# Variants of a nanobody designed against an NTF2-related export protein

The target is an NTF2-related export protein from Mesangiospermae.

Target sequence: MAETNKGRSEEEVARAFVNHYYHLFDNDRFSLFTLYSSTSLLTFEGQKIYGVEDIFNKLKQLPFDQCRHLISTVDSQPSSMAGGCGGILVFVSGSIQLHGEDHPLRFSQTFHLVPLPQGSFFVQNEMFRLNYG

Starting nanobody, numbered sequentially along its chain: EVQLVESGGGVVQPGGSLRLSCAASGFTISDYALYWYRQAAGIERELIASILSPTQISYVDSVKGRFTISRDNSENTMYLQMNSLRAEDTGLYYCAALRLLGFFNDRRYWGQGTLVTVSS

Backbone model:
């Protein structure tokens, strides 16, 4: 059975992840490399990107220079598999404030956090979409 | 039980070369992001080189082109090849390791440091 007794609920894990992810994205994007595996999949505005190397290269190249994410909504739920050792689905909505821009970009983003034997989680799946309208 | 041990420091003339080693025990370096830091007297410890994967290697500008970070998984050891050394490279050099994969990775491991002195 995967580790589940760190004293954190799935909701607590999801919120900690969201705080960590966007802090890294906005302030230390190079460190995002540690969140993904060779089996991870990112869908960015419909483009599917497989594996930590390609995902990380995509994230480094994004034109969100000096951005700040402002989070509006965080929802989470367990993604149980047989045996009760599942991951966590996370849905995020908010806005991205770009340096020098008056109008923030609206976005939605999802993550599937999958447990690791040592009691941490990694991003198995992620989808990102700018919301126009 | 996890240890990083630096070696290879010493006194060298400007323009010279040194090769630092960081031997790891208690873990397999291939599962870790690996770093070199340096600290000159009276200055904050600064990151100078990192190796996250064979294709994700980074250097600060002040050492780029002169220093090369590498690792040998069979020896469980990371290296820093330092060429064209300058007086401002003098300092205590530390290796550090952080477990790859996961966001609750709160165990960063540090070595004790090896001293590099660049002087005539």

All structures and binding effects described here are computed, not measured.

## 1. T55R and D106N

Binder T55, in CDR2, hydrogen-bonds to target E53, while D106, in CDR3, has no steady contact. The pair is expected to strengthen the complex, and this variant becomes the incumbent, the best design so far. R55 lies against target E53 and forms a salt bridge with D54, whereas binder N106 stays free. A positive charge plausibly suits this acidic patch, though neither change is tested alone.

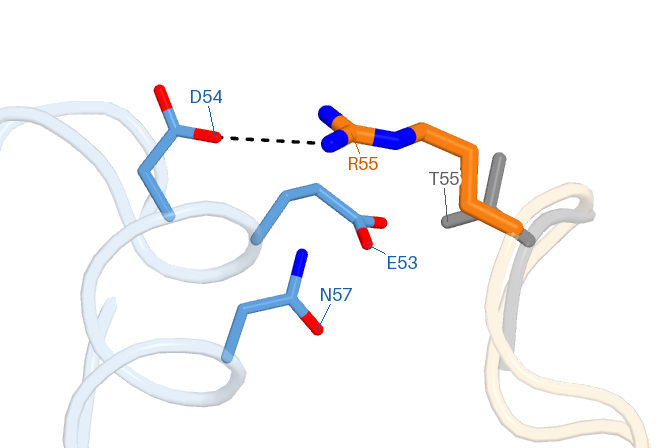
T55R beside target E53, D54 and N57, with the old side chain gray, the new one orange and target residues blue. In every panel, a dashed line is a polar contact in that particular model; the text counts only contacts that most of the models share.

## 2. R99S and G102S

In CDR3, R99 grazes target T34 and Q118, and G102 shares a backbone hydrogen bond with T34. In the model, these changes render the binder far less sticky toward the target, and the incumbent stays. No reliable complex emerges, so contacts cannot show which change is responsible.

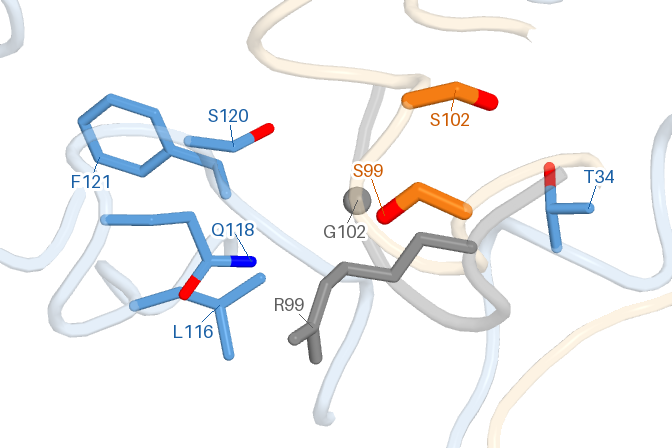
R99S and G102S, laid onto the incumbent's pose, near target T34, Q118 and S120.

## 3. L52F and G102H

Binder L52, in CDR2, rests on target F33 and F56, and G102 bonds to the backbone of target T34. If the binder takes both changes, it is predicted to bind about as strongly, and neither is kept. F52 additionally reaches target F30 and S31, while H102 keeps the backbone bond and meets target S120. Losses elsewhere, including binder L101's contact with target L116, may offset these gains.

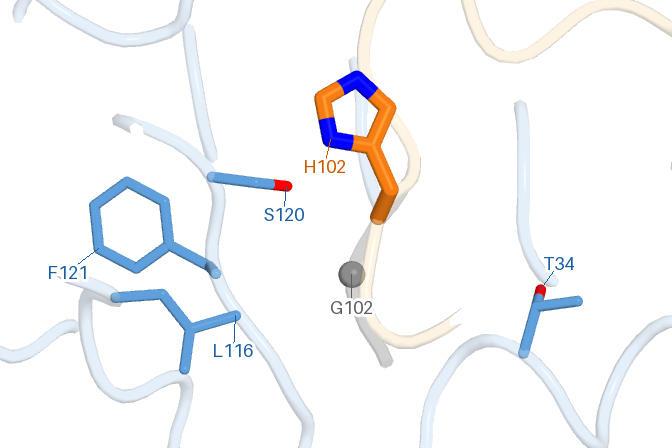
G102H with target T34, L116, S120 and F121.

## 4. R108K

Binder R108, in CDR3, has no lasting contact with the target. R108K is expected to strengthen the complex and is carried forward. K108 forms a salt bridge with target D28 and a hydrogen bond to S31, while binder Y35 and L47 gain contacts with target F30. Because the charge is unchanged, the benefit probably reflects a better fit of the shorter side chain.

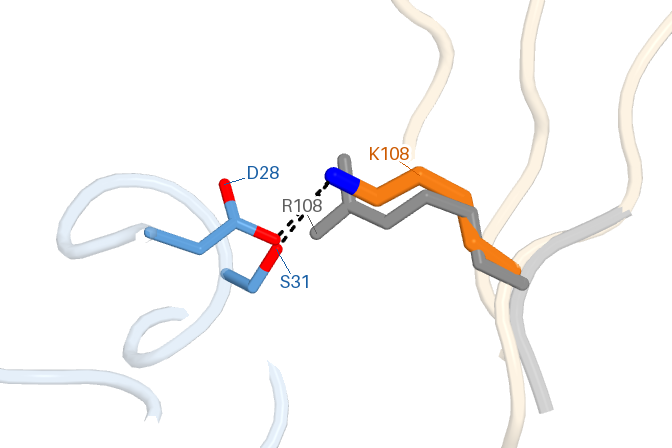
R108K beside target D28 and S31, with the old binder laid onto the new pose.

## 5. R55T, L98I and L101G

Binder R55 touches target E53, and L98, in CDR3, touches target S31 and T34. Binder L101 bonds to the backbone of target T34 and nestles among Y36, S37, L116 and F122. In the prediction, the three changes render the binder much less sticky, and all are dropped. No dependable pose is found. Glycine cannot fill the leucine's site, a plausible cause, but the other changes may contribute.

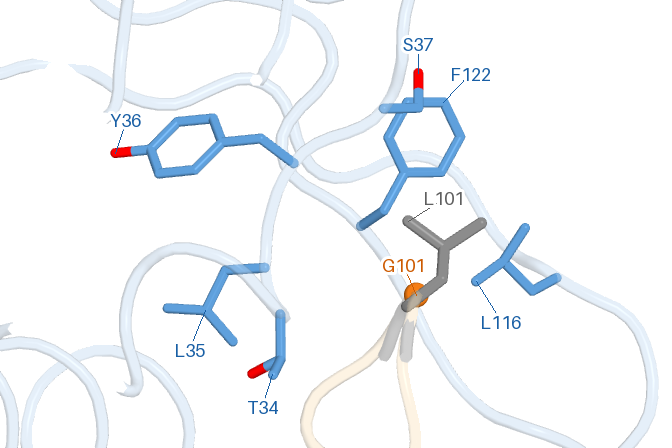
L101G among target Y36, S37, L116 and F122.

## 6. L101F and F104Y

Binder L101 occupies the site just described, and F104, also in CDR3, lies against target R8, V13, A16, S120 and F121. With both changes, the binder is predicted to bind far less strongly, so the incumbent stands. F101 loses target L116 and F122, and Y104 retains only target S120. The ring at 101 may fit poorly, although its effect cannot be separated from that of the added hydroxyl at 104.

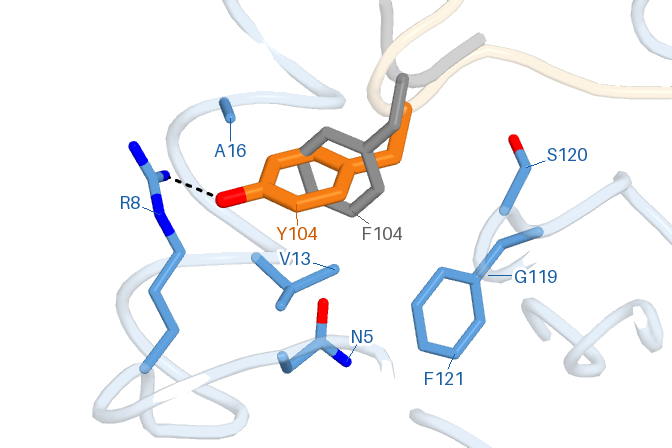
F104Y with target R8, V13, A16, S120 and F121.

## 7. L101T

Binder L101, which contacts target Y36, S37, L116 and F122, is now changed alone. L101T is expected to weaken the complex and is not kept. T101 preserves the backbone bond to target T34 but packs only against F122. Threonine is probably too short and polar for this largely hydrophobic site.

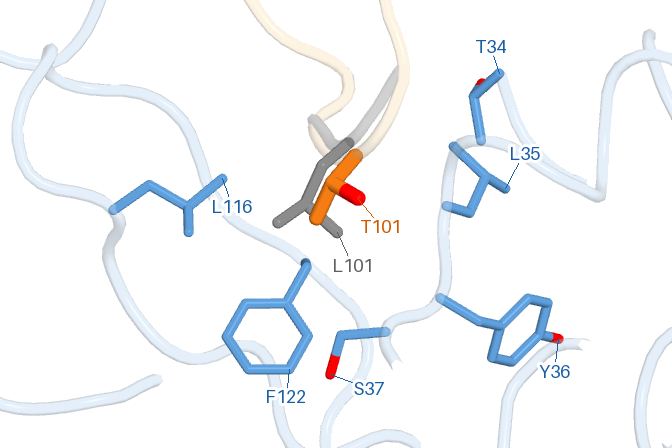
L101T among target T34, Y36, S37, L116 and F122.

## 8. F104P and N105F

Binder F104 covers target R8, V13, A16, S120 and F121, while its neighbor N105 has no steady partner. In the model, the pair renders the binder far stickier, giving a new incumbent. P104 only brushes target G119 and S120, and F105 settles against both. Binder L100, L101 and F103 gain contacts with target T34, S120 and A16, respectively, though some backbone hydrogen bonds disappear. Proline may stiffen the loop in a useful shape, but the contacts alone do not explain so large a gain.

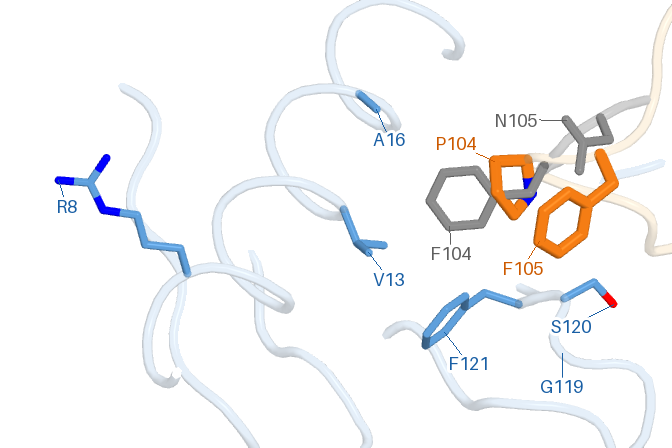
F104P and N105F with target V13, A16, G119, S120 and F121.

## 9. L52I, F105N and N106T

Binder L52 contacts target F33 and F56, F105 contacts target G119 and S120, and N106 skims target H20 and T34. If all three are changed, the binder is predicted to bind much less strongly, and the incumbent remains. The variant cannot be placed with confidence, leaving the cause unresolved.

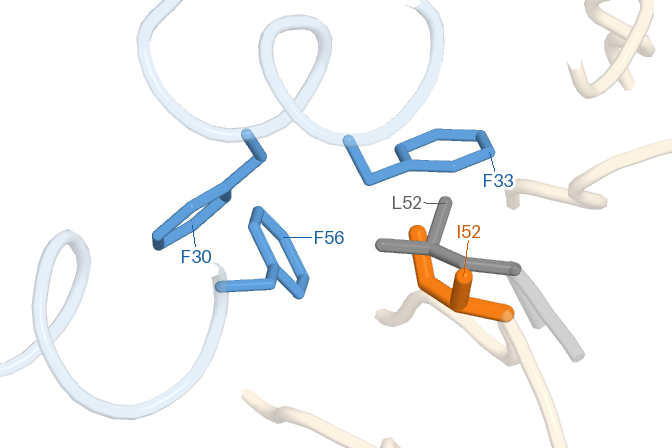
L52I beside target F30, F33 and F56.

## 10. L100R

Binder L100, in CDR3, sits against F33 and T34 on a target helix. L100R is expected to weaken the complex greatly and is discarded. R100 keeps target T34 but loses F33, and neighboring binder L101 loses its backbone bond to target T34 and its packing against Y36 and S37. A charged side chain probably suits the aromatic surface poorly and displaces this stretch of the loop.

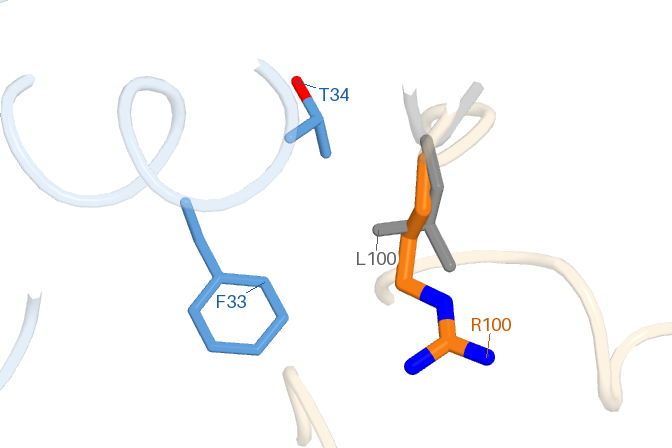
L100R beside target F33 and T34.

## 11. F103N and K108S

Binder F103, in CDR3, lies on target A16, F17 and H20 and pairs with the backbone of F121. Binder K108 engages target D28 and S31. In the computation, these changes render the binder far less sticky, and neither is retained. No trustworthy pose results. Removing the aromatic ring, the positive charge or both could account for the loss.

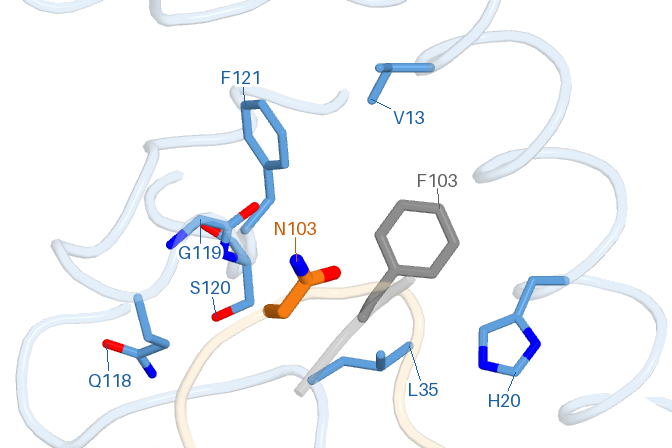
F103N, laid onto the incumbent's pose, near target V13, H20, L35 and F121.

## 12. L98N and G102H

Binder L98 rests on target S31 and T34, while G102 now only grazes target T34 and S120. Edited at both positions, the binder is predicted to bind less strongly, so the incumbent holds. N98 hydrogen-bonds to target S31, and H102 contacts target Q118 and S120, but binder Y35 loses its hold on target F30. The new polar contacts apparently do not repay the lost packing.

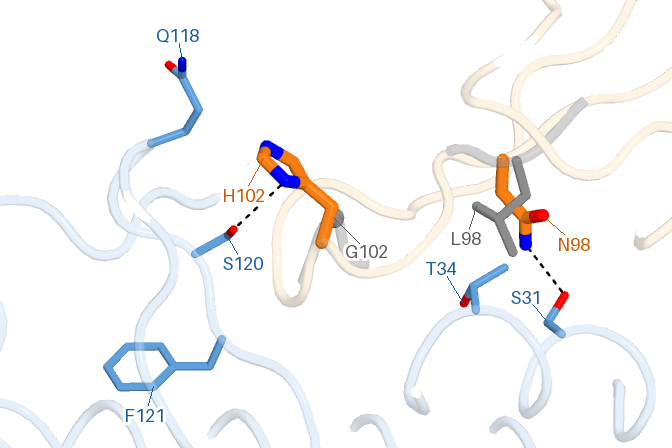
L98N and G102H with target S31, T34, Q118 and S120.

## 13. S58D, G102S and N106Q

Binder S58, in CDR2, touches target F30 and hydrogen-bonds to K60. Binder G102 lightly meets target T34 and S120, as N106 does target H20 and T34. Together the changes are expected to strengthen the complex, and all enter the incumbent. D58 keeps target F30 and forms a salt bridge with K60, Q106 hydrogen-bonds to target H20 and T34, and S102 remains peripheral. Charge pairing and glutamine's longer reach are both plausible contributors, but neither is isolated.

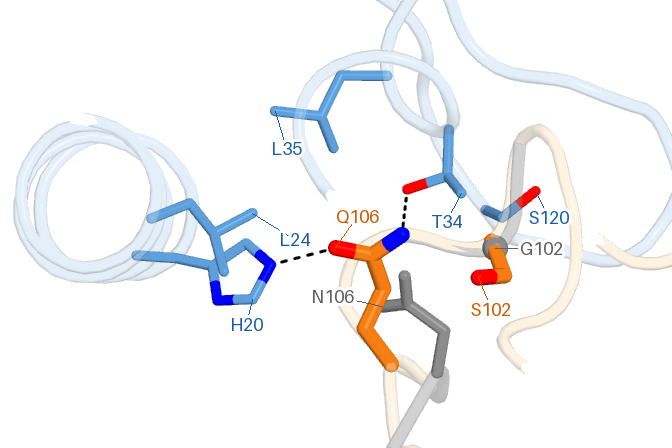
N106Q and G102S with target H20, T34 and S120.

## 14. Y35N and D58F

Binder Y35, in CDR1, packs against target F30 and bonds to its backbone, while D58 touches the same residue and pairs with target K60. In the model, the two changes render the binder much less sticky, and both are rejected. No convincing complex is obtained. Losing the tyrosine's reach or the aspartate's charge may be responsible.

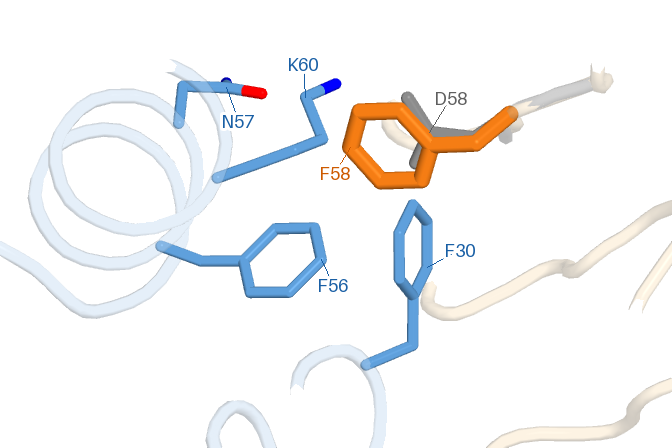
D58F, laid onto the incumbent's pose, near target F30, F56, N57 and K60.

## 15. L98F

Binder L98 fits against the helical target residues S31 and T34. If it becomes phenylalanine, the binder is predicted to bind far less strongly, so leucine stays. F98 touches only target T34, while binder L101 loses target S37 and binder Q106 loses its bond to T34. The rigid ring may be too bulky here, disturbing other parts of CDR3.

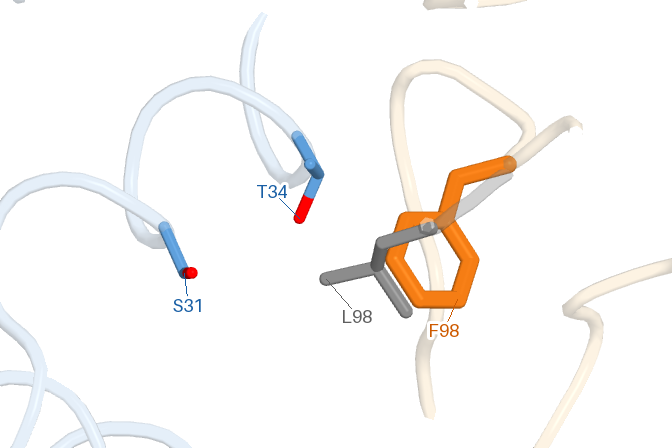
L98F beside target S31 and T34.

## 16. F103M and F105I

Binder F103 lies on target A16, F17 and H20, and F105 on target S120. The pair is expected to weaken the complex sharply and is set aside. M103 keeps target F17 and the backbone bond to F121 but trades A16 and H20 for L35. I105 leaves target S120 for the N-terminal E3, T4 and N5. Hydrophobicity alone appears insufficient at one or both positions.

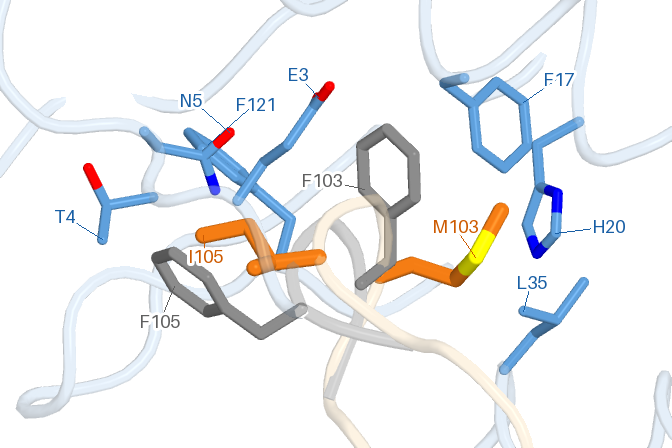
F103M and F105I with target E3, T4, N5, F17, H20 and L35.

## 17. L52P and F105N

Binder L52 touches target F33 and F56, and F105 touches target S120. In the prediction, these changes leave the binder about as sticky as before, and the incumbent is retained. P52 contacts only target F33, N105 has no steady partner, and binder S53 and R55 lose their polar links to target E53. The contacts do not explain this tolerance, but it suggests that F105N alone is unlikely to account for variant 9.

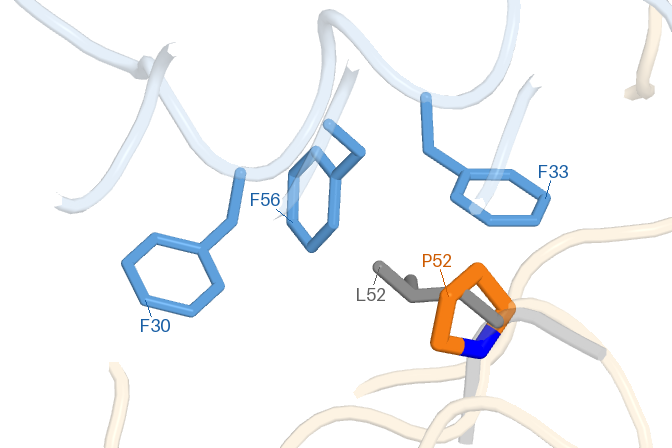
L52P beside target F30, F33 and F56.

## Final design and what the predictions favor

Variant 13 is the best of the series and is predicted to bind far more strongly than the start. It carries T55R, S58D, G102S, F104P, N105F, D106Q and R108K.

Final sequence: EVQLVESGGGVVQPGGSLRLSCAASGFTISDYALYWYRQAAGIERELIASILSPRQIDYVDSVKGRFTISRDNSENTMYLQMNSLRAEDTGLYYCAALRLLSFPFQRKYWGQGTLVTVSS

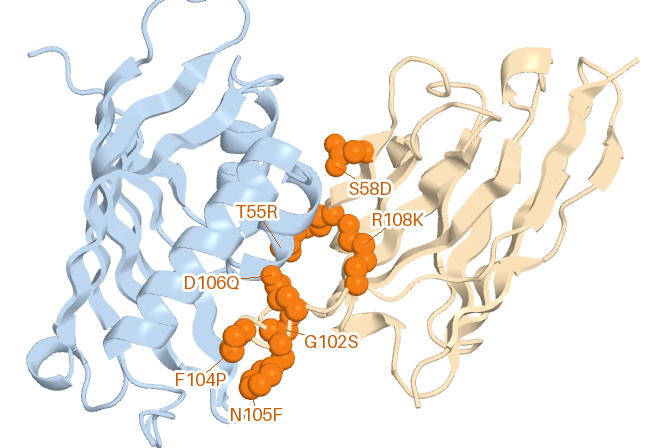
The final complex, with the target pale blue, the binder pale orange and side chains that differ from the start as orange spheres.

The predictions favor a closely fitted hydrophobic CDR3. Leucines suit binder positions 98, 100 and 101, covering target S31, F33 and T34 and the site lined by Y36, S37, L116 and F122. Phenylalanine at binder 103 lies on target A16, F17 and H20, although it is never changed alone. Backbone bonds to target T34 and F121 secure the loop, while binder Y35, L47 and CDR2 cover target F30, F33 and F56.

Around this core, the favored designs offer complementary polar groups: binder R55 near target E53 and D54, binder D58 at target K60, binder K108 at target D28, and binder Q106 at target H20 and T34. Of these, only the lysine's benefit is isolated. Binder P104 and F105 are favored as a pair, though positions 52, 102 and 105 tolerate some variation in combination with other changes.

The predictions most clearly disfavor an aromatic ring at binder 98, arginine at 100 and a short polar side chain at 101. Combinations that replace binder Y35 or F103 also fare poorly.